Researcher: The surface this antibody Fv covers is a patch of helices, strands and loops on the nucleoside diphosphate kinase regulator from Pirellulaceae.

The target is: MKSVATKYTVTTRDRTKITELLNDPQVCNHASADAQRLLRDRLQRAASVEASQVSGELVSMNSPFYLQDQTTGEVIKQWLCYPDAAGYSANDLSILSPLGAQVLGCRVGDEIVVDDANGRRRRFTVLRVLA

The starting design is: VH: EVQLVESGGGLVQPGGSLRLSCAASGLTFSENVISWVRQAPGKGLEWVSVFGAGEYTKNADSVKGRFTISRDNSKNTLYLQMNSLRAEDTAVYYCARNSKLRGMAVWGQGTTVTVSS VL: DIQMTQSPSSLSASVGDRVTITCRASQSISNYLNWYQQKPGKAPKLLIYAASTLQSGVPSRFSGSGSGTDFTLTISSLQPEDFAIYYCQESRGSGAPFTFGPGTKVDIK

Co-folded model of the target and the binder:
């Protein structure tokens, strides 16, 4: 059984900006409490690295990546972004969404588990990160 | 300090082409949503085109098929390619940082396009 | 597409007057409504976002209200520097467009 990614990594720049976002009541009043809580926990548990040392396998802010649905095999491209830039297309994934908060700091090969609106468990694999 | 600077405006004949540039300092275009907004002489503001943080783009119906927005991340510059220009495209063209939640707080000074025989 | 209208198209007022400008969207835009001021030869200036939140550095005599389809910009006591054109703009649309209202000109009486 592949272990849950217990050693998440975020860049120092992303940590700073996401912390500012989580403390901004104008922005955070529009995000689910669960997504905010998960993201705070992710930041608390994650190691920090400088952006210049980010590998091509790390999901970070403003980078494109691919997920594969473990049940259907469907591959979807996603763009992890801040809320001000999200919602323009189906592929603009807000950091304050349930899926967005789950993928930050993951690496290629990691499993992402989210519940859909019907309470059904959905499982994805991080397939590829584009630089 | 965030700044946006438009350039590339000028006089052009109907049917001609022109490329506008929007250069930024203090922000990275790949992380931001940027729009082109124009204003014809004596008229109101009209949104023209947007480039999202990903690769999303959209043009207003009035310019669809004639204008193409693009971004060069290595130069931190946004472009608006304007083809098949018409007299009604005469306007000051602004680039502005778009925010769904906070409006357009950062605008360039504008560049003027005149389409005239 | 969302259509935006403003009323009145122009008005004349004296310094010290209370001025009210309305904006209407063709469908609900929740509170995704912004107000801009524009003076001749200048780029627009953001005054209010999210229907009622004052942008940093904007005087408190400006206020916004409304939700859904009907929105109001109020200037509680008009000052000489407030003679300008005021635009509302929706940002609710899925993606673009980000439609501006036609503008309201506030002139000296």
């Amino acid at each position: 059984m592949k272990s849950v990614a217990t050693k998440y990594t975020v860049t120092t720049r992303d940590r700073t900006k996401i912390t500012e976002l989580l403390n901004d009541p104008q922005v955070c009043n529009h995000a689910s409490a669960d997504a905010q809580r998960l993201l705070r926990d992710r930041l608390q548990r994650a190691a920090s690295v400088e952006a210049s040392q980010v590998s091509g396998e790390l999901v970070s802010m403003n980078s494109p990546f691919y997920l594969q649905d473990q049940t259907t095999g469907e591959v979807i491209k996603q763009w992890l972004c801040y809320p001000d830039a999200a919602g323009y297309s189906a592929n603009d994934l807000s950091i304050l969404s349930p899926l967005g908060a789950q993928v930050l700091g993951c690496r290629v090969g990691d499993e992402i588990v989210v519940d859909d609106a019907n309470g059904r468990r959905r499982r994805f694999t991080v397939l590829r990160v584009l630089a | 300090e965030v700044q946006l600077v438009e350039s590339g405006g000028g006089l052009v004949q109907p049917g001609g082409s022109l490329r506008l540039s929007c250069a930024a300092s203090g922000l990275t275009f790949s992380e931001n949503v940027i729009s082109w907004v124009r204003q014809a002489p004596g008229k109101g503001l009209e949104w023209v085109s947007v480039f999202g943080a990903g690769e999303y783009t959209k043009n207003a119906d009035s310019v669809k098929g004639r204008f193409t927005i693009s971004r060069d991340n290595s130069k931190n510059t946004l472009y608006l390619q304007m083809n098949s220009l018409r007299a009604e495209d005469t306007a000051v063209y602004y680039c502005a940082r778009n925010s769904k939640l906070r409006g357009m707080a950062v605008w360039g000074q504008g560049t003027t396009v005149t389409v005239s025989s | 597409d969302i259509q935006m209208t403003q009323s009145p198209s122009s008005l004349s007022a004296s310094v010290g007057d209370r001025v009210t400008i309305t904006c209407r969207a063709s469908q609900s835009i929740s509170n995704y409504l912004n107000w801009y001021q524009q003076k001749p030869g200048k780029a627009p200036k953001l005054l209010i976002y999210a229907a009622s939140t004052l942008q940093s550095g904007v005087p408190s005599r400006f206020s916004g209200s409304g939700s859904g389809t009907d929105f109001t910009l109020t200037i509680s006591s008009l000052q000489p520097e407030d003679f300008a054109i005021y635009y509302c703009q929706e940002s609710r649309g899925s993606g673009a467009p980000f439609t501006f209202g036609p503008g309201t000109k506030v002139d000296i009486k």

Modeller: The structures and binding effects here, however plausible, are computed rather than measured. H: and L: mark the binder's heavy and light chains, each numbered sequentially, and unprefixed residues belong to the target. The parent is the best design so far.

Researcher: Is H:Y56H + H:L101R + L:S94D worth synthesizing for tighter binding?

Modeller: No, it is predicted to bind worse. In the parent, H:Y56 in CDR-H2 rests against Y88 and S89, H:L101 in CDR-H3 against V27 and P83, and L:S94 in CDR-L3 grazes G87. Arginine may suit that nonpolar patch poorly, but the variant has no reliable pose to show it.

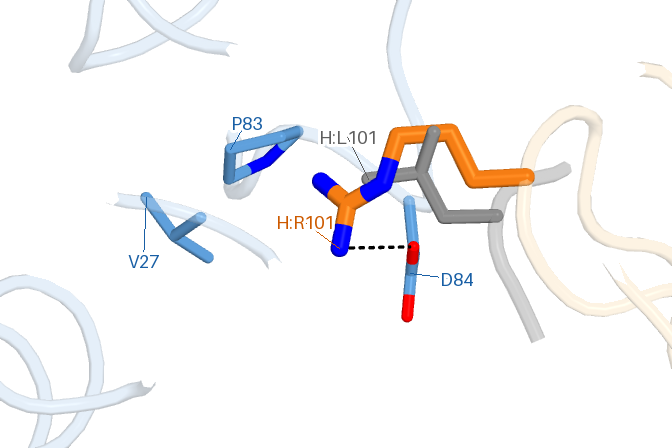
H:L101R is shown near V27, P83 and D84, with the old side chain gray, the new one orange and target residues blue. Here and below, any dashes link polar atoms that lie close in one sampled model; the text goes by what most predictions agree on, which may be fewer bonds.

Researcher: Would H:G54I + L:T53N + L:S94Y help or hurt?

Modeller: Hurt badly, by prediction. The original residues make only glancing contact: H:G54 with W79 and D92, L:T53 with Q26, and L:S94 with G87. Added bulk might crowd the interface, though the new placement is uncertain.

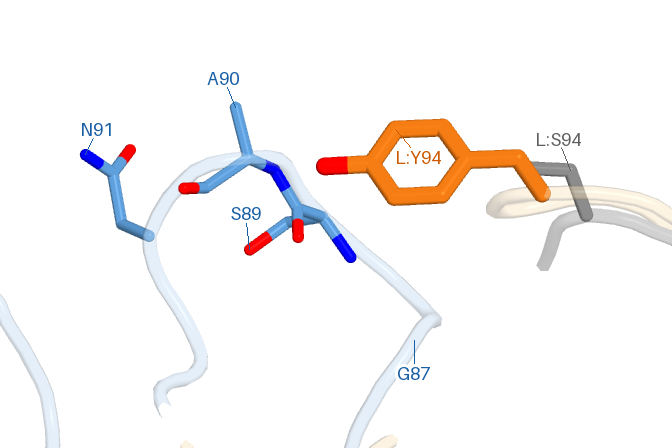
L:S94Y is shown with G87, S89, A90 and N91.

Researcher: Does H:R102G + L:F98L tend to improve or spoil binding?

Modeller: It tends to spoil predicted binding. H:R102 loses its salt bridge to D24, L:F98 loses its packing against Y88, and neither replacement holds a contact. Either loss could be responsible.

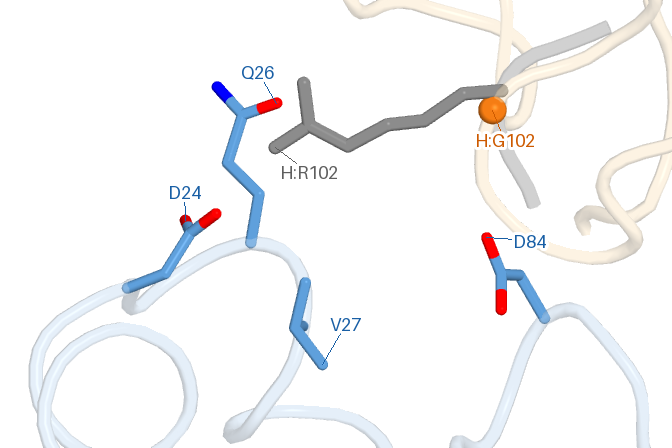
H:R102G is shown with D24, Q26, V27 and D84.

Researcher: Is H:E31Q + H:V33W + H:Y56I worth making?

Modeller: No, expect far weaker binding. In the parent's CDR-H1, H:E31 pairs with R13 and K17, while H:V33 fits against A85 and Y88. Glutamine lacks the charge, tryptophan may be too large, and isoleucine removes the ring beside Y88 and S89. Without a dependable pose, these remain inferences.

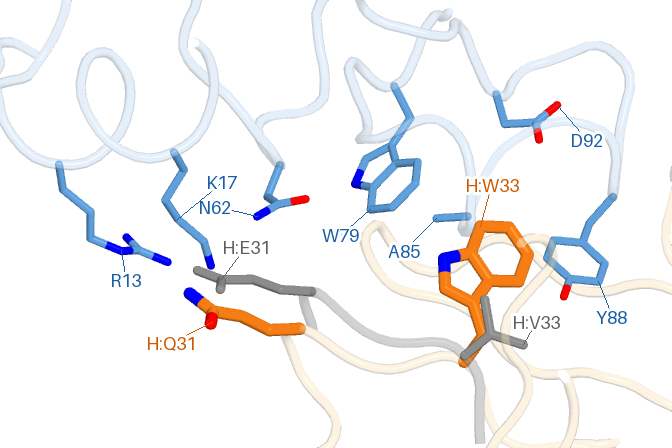
H:V33W and H:E31Q are shown with R13, K17, A85 and Y88.

Researcher: Would H:G54F + L:G95P help or hurt?

Modeller: It is predicted to hurt. H:G54 brushes W79 and D92, and L:G95 brushes G87 and Y88. Replacing these glycines may cost room or backbone freedom, but the new contacts are unresolved.

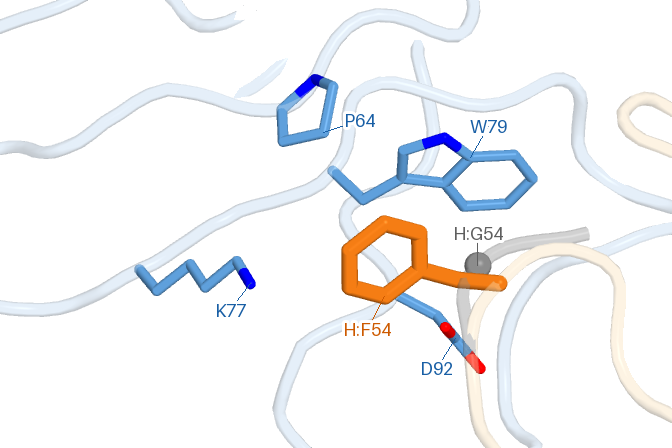
H:G54F is shown with P64, K77, W79 and D92.

Researcher: Does H:T28R + H:G54D improve or spoil binding?

Modeller: It improves modelled binding and becomes the parent. H:D54 lies against W79 and hydrogen-bonds to S89, while H:R28 reaches R13, where threonine has no lasting contact. Elsewhere, H:K100 gains packing against G87 and Y88, and H:R102 a hydrogen bond to the target's H30. These gains apparently outweigh placing like charges near D92 and R13.

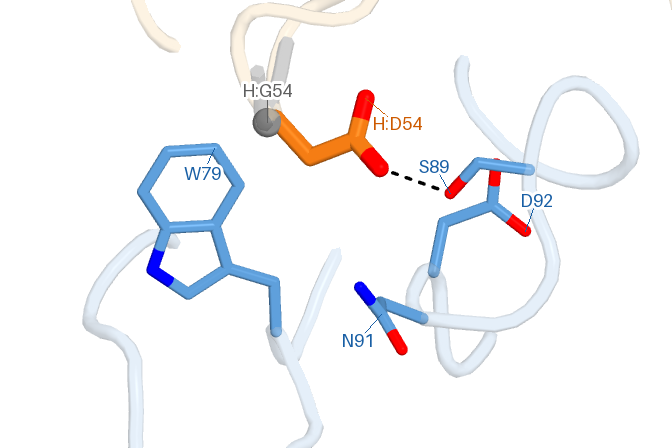
H:G54D is shown with W79, S89, N91 and D92.

Researcher: Is H:D54S + H:R102Y + L:G93I worth synthesizing?

Modeller: Probably not; predicted binding looks unchanged, so the parent stays. H:S54 remains against W79 and hydrogen-bonds to D92 instead of S89. H:Y102 trades the D24 salt bridge for a hydrogen bond, and L:I93 just reaches A86. Relieving repulsion at D92 may offset the lost charge pair.

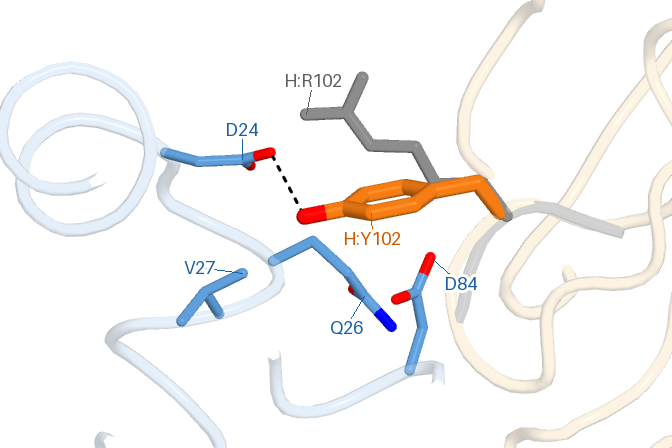
H:R102Y is shown with D24, Q26 and D84, the old binder laid onto the new pose.

Researcher: Would H:V33I + L:G93L + L:G95P help or hurt?

Modeller: Hurt severely, in the predictions, with no trustworthy pose. L:G93 has no stable contact to lose, but H:V33 and L:G95 both border Y88. An extra methyl group or a rigid proline might disturb that fit.

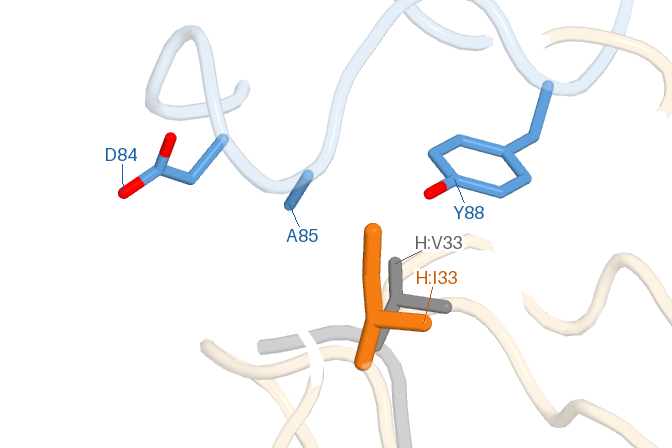
H:V33I is shown with D84, A85 and Y88.

Researcher: Does H:F29L + H:L101I tend to improve or spoil binding?

Modeller: It tends to improve computed binding, and both substitutions carry forward. The contacts do not explain why. Neither residue at H:29 engages the target steadily, H:I101 keeps leucine's packing against P83, and both H:I101 and H:R102 lose touch with the target's H30.

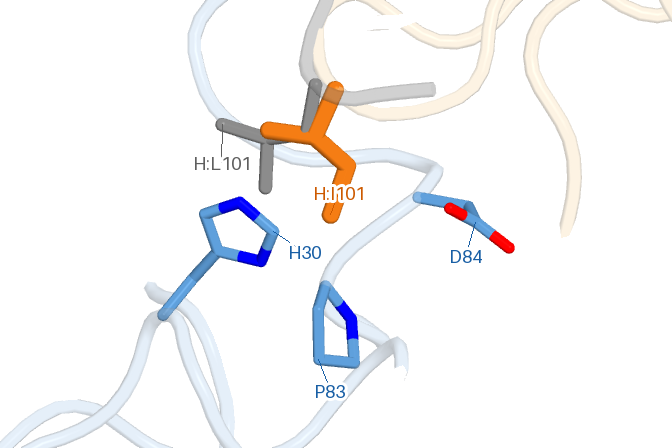
H:L101I is shown with the target's H30, P83 and D84.

Researcher: Is H:S30I + H:R102T worth making?

Modeller: Probably not; expected binding is about level, and the parent stays. H:I30 turns a faint contact with N62 into a hydrogen bond through its own backbone. H:T102 gives up the D24 salt bridge and only skims D84. That bridge may be dispensable, or the new bond may compensate.

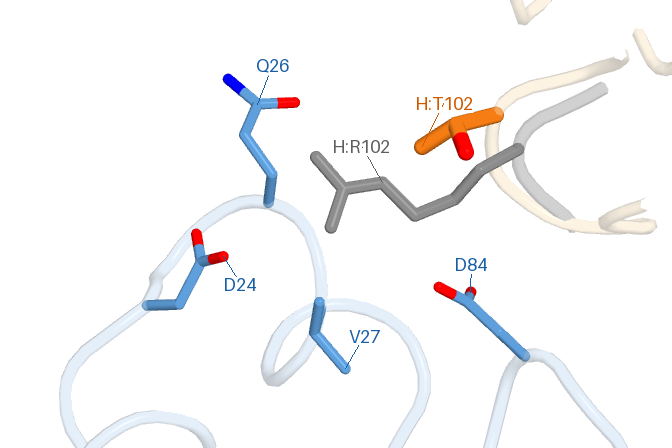
H:R102T is shown with D24, Q26, V27 and D84.

Researcher: Would H:N32H + H:A53G + L:S94Q help or hurt?

Modeller: Help, by prediction, making this the parent. L:Q94 reaches further than serine, lying against G87 and hydrogen-bonding to the S89 backbone. H:H32 and H:G53 shed marginal contacts. Neighbouring H:D54 leaves S89 and the like-charged D92 for a salt bridge with K77, while H:E55 leaves W79. The glutamine and the better charge pairing may both contribute.

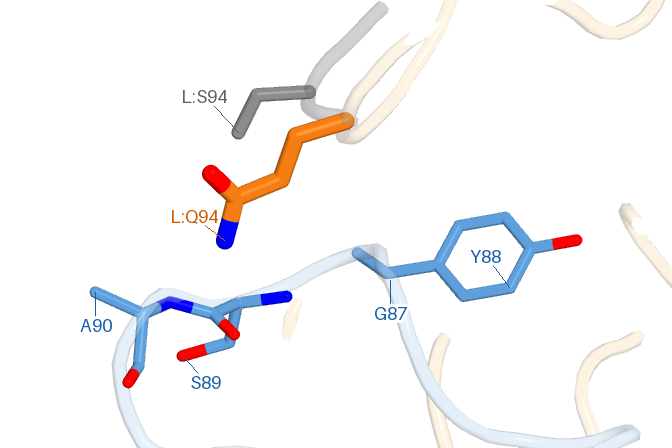
L:S94Q is shown with G87, Y88, S89 and A90.

Researcher: Does H:I101N + L:G95W improve or spoil binding?

Modeller: It greatly spoils predicted binding. In the parent, H:I101 covers P83 and D84, and L:G95 hydrogen-bonds to G87, backbone to backbone. Asparagine offers less nonpolar surface and tryptophan could force the backbones apart, although the variant cannot be placed reliably.

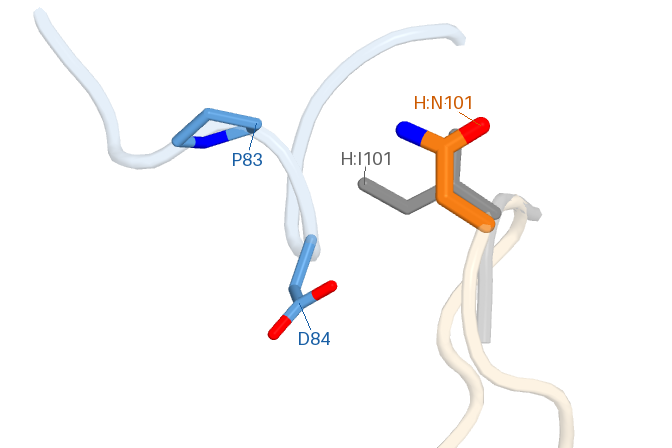
H:I101N is shown with P83 and D84, the variant laid onto the parent's pose.

Researcher: Is H:R28H + H:V33A worth synthesizing?

Modeller: No, modelled binding is much worse. H:H28 hardly reaches R13, and H:A33 keeps Y88 but loses A85. H:Y56 also parts from S89, and the H:K100 backbone loses its hydrogen bond to Y88. Alanine probably underfills a space suited to valine, though its effect is not isolated.

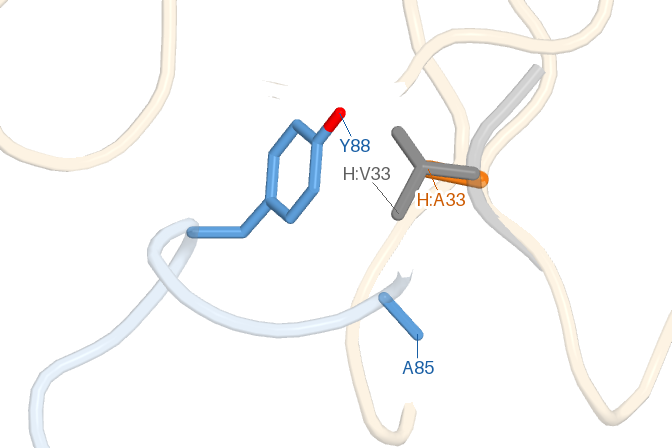
H:V33A is shown with A85 and Y88.

Researcher: Would H:S30N + H:G53Y + H:R102Y help or hurt?

Modeller: It is expected to hurt greatly. H:N30 stays peripheral, but where glycine only grazes W79, H:Y53 presses against N62, W79, L80, C81 and A85 and hydrogen-bonds to the L80 backbone. Meanwhile, salt bridges vanish from H:102 to D24 and D84 and from H:D54 to K77. So do hydrogen bonds from H:S99 to D84 and L:Q94 to S89. The ring at H:53 may gain its contacts by displacing more useful ones.

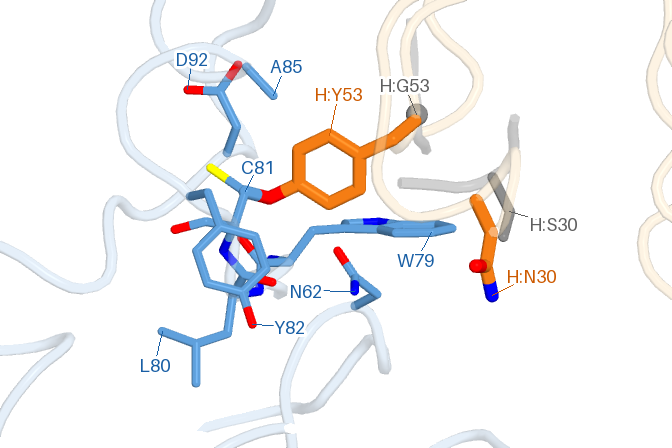
H:G53Y and H:S30N are shown with N62, W79, L80, C81 and A85.

Researcher: Does L:T53S + L:F98E tend to improve or spoil binding?

Modeller: It tends to improve predicted binding, and both are kept. L:E98 preserves phenylalanine's packing against Y88 and adds a hydrogen bond to it, plausibly because a carboxylate suits the tyrosine hydroxyl. L:S53 in CDR-L2 brushes Q26 as threonine does. H:S99 gains a hydrogen bond to the D84 backbone, while H:K100 loses its backbone bond to Y88. Neither substitution is assessed alone.

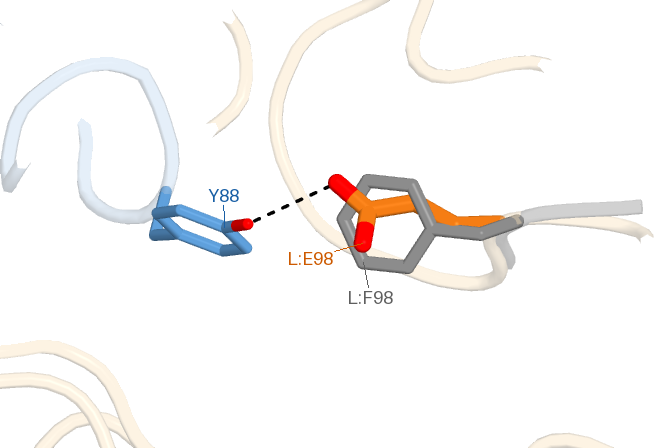
L:F98E is shown with Y88.

Researcher: Which design comes out best overall?

Modeller: The one combining H:T28R + H:F29L + H:N32H + H:A53G + H:G54D + H:L101I + L:T53S + L:S94Q + L:F98E. It is predicted to bind far better than the start, with a confidently modelled interface.

Its sequence is: VH: EVQLVESGGGLVQPGGSLRLSCAASGLRLSEHVISWVRQAPGKGLEWVSVFGGDEYTKNADSVKGRFTISRDNSKNTLYLQMNSLRAEDTAVYYCARNSKIRGMAVWGQGTTVTVSS VL: DIQMTQSPSSLSASVGDRVTITCRASQSISNYLNWYQQKPGKAPKLLIYAASSLQSGVPSRFSGSGSGTDFTLTISSLQPEDFAIYYCQESRGQGAPETFGPGTKVDIK

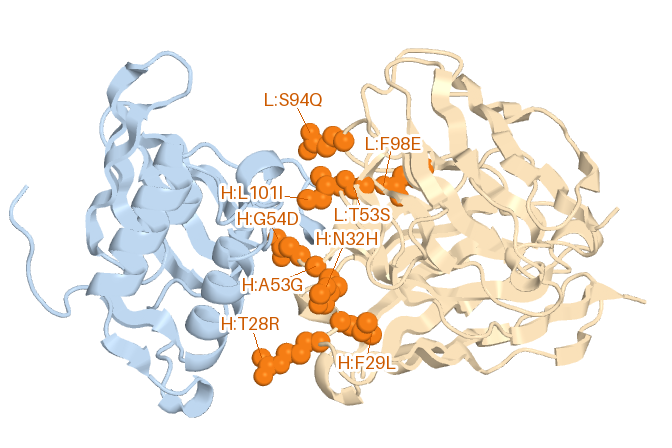
The whole complex is shown with the target pale blue, the binder pale orange and side chains that differ from the start as orange spheres.

Researcher: What does this target want from a binder?

Modeller: The predictions favor a close fit along P83 to S89, centred on Y88. That tyrosine takes packing from H:V33, H:V50, H:Y56 and H:K100, and hydrogen bonds from polar H:N98 and L:E98. Nearby, they favor nonpolar H:I101 on P83, a small hydroxyl at H:S99 for D84, and L:Q94 and L:G95 bonding to the target's backbone.

Around this core, they favor acids at H:31 for R13 and K17 and at H:54 for K77. H:R102 pairs with D24 and D84, though it appears replaceable in some combinations.

They disfavor resizing H:V33, bulky side chains at H:53 or H:54, polar ones at H:101, and proline or tryptophan at L:95. Every variant combines substitutions, so each of these preferences is an inference.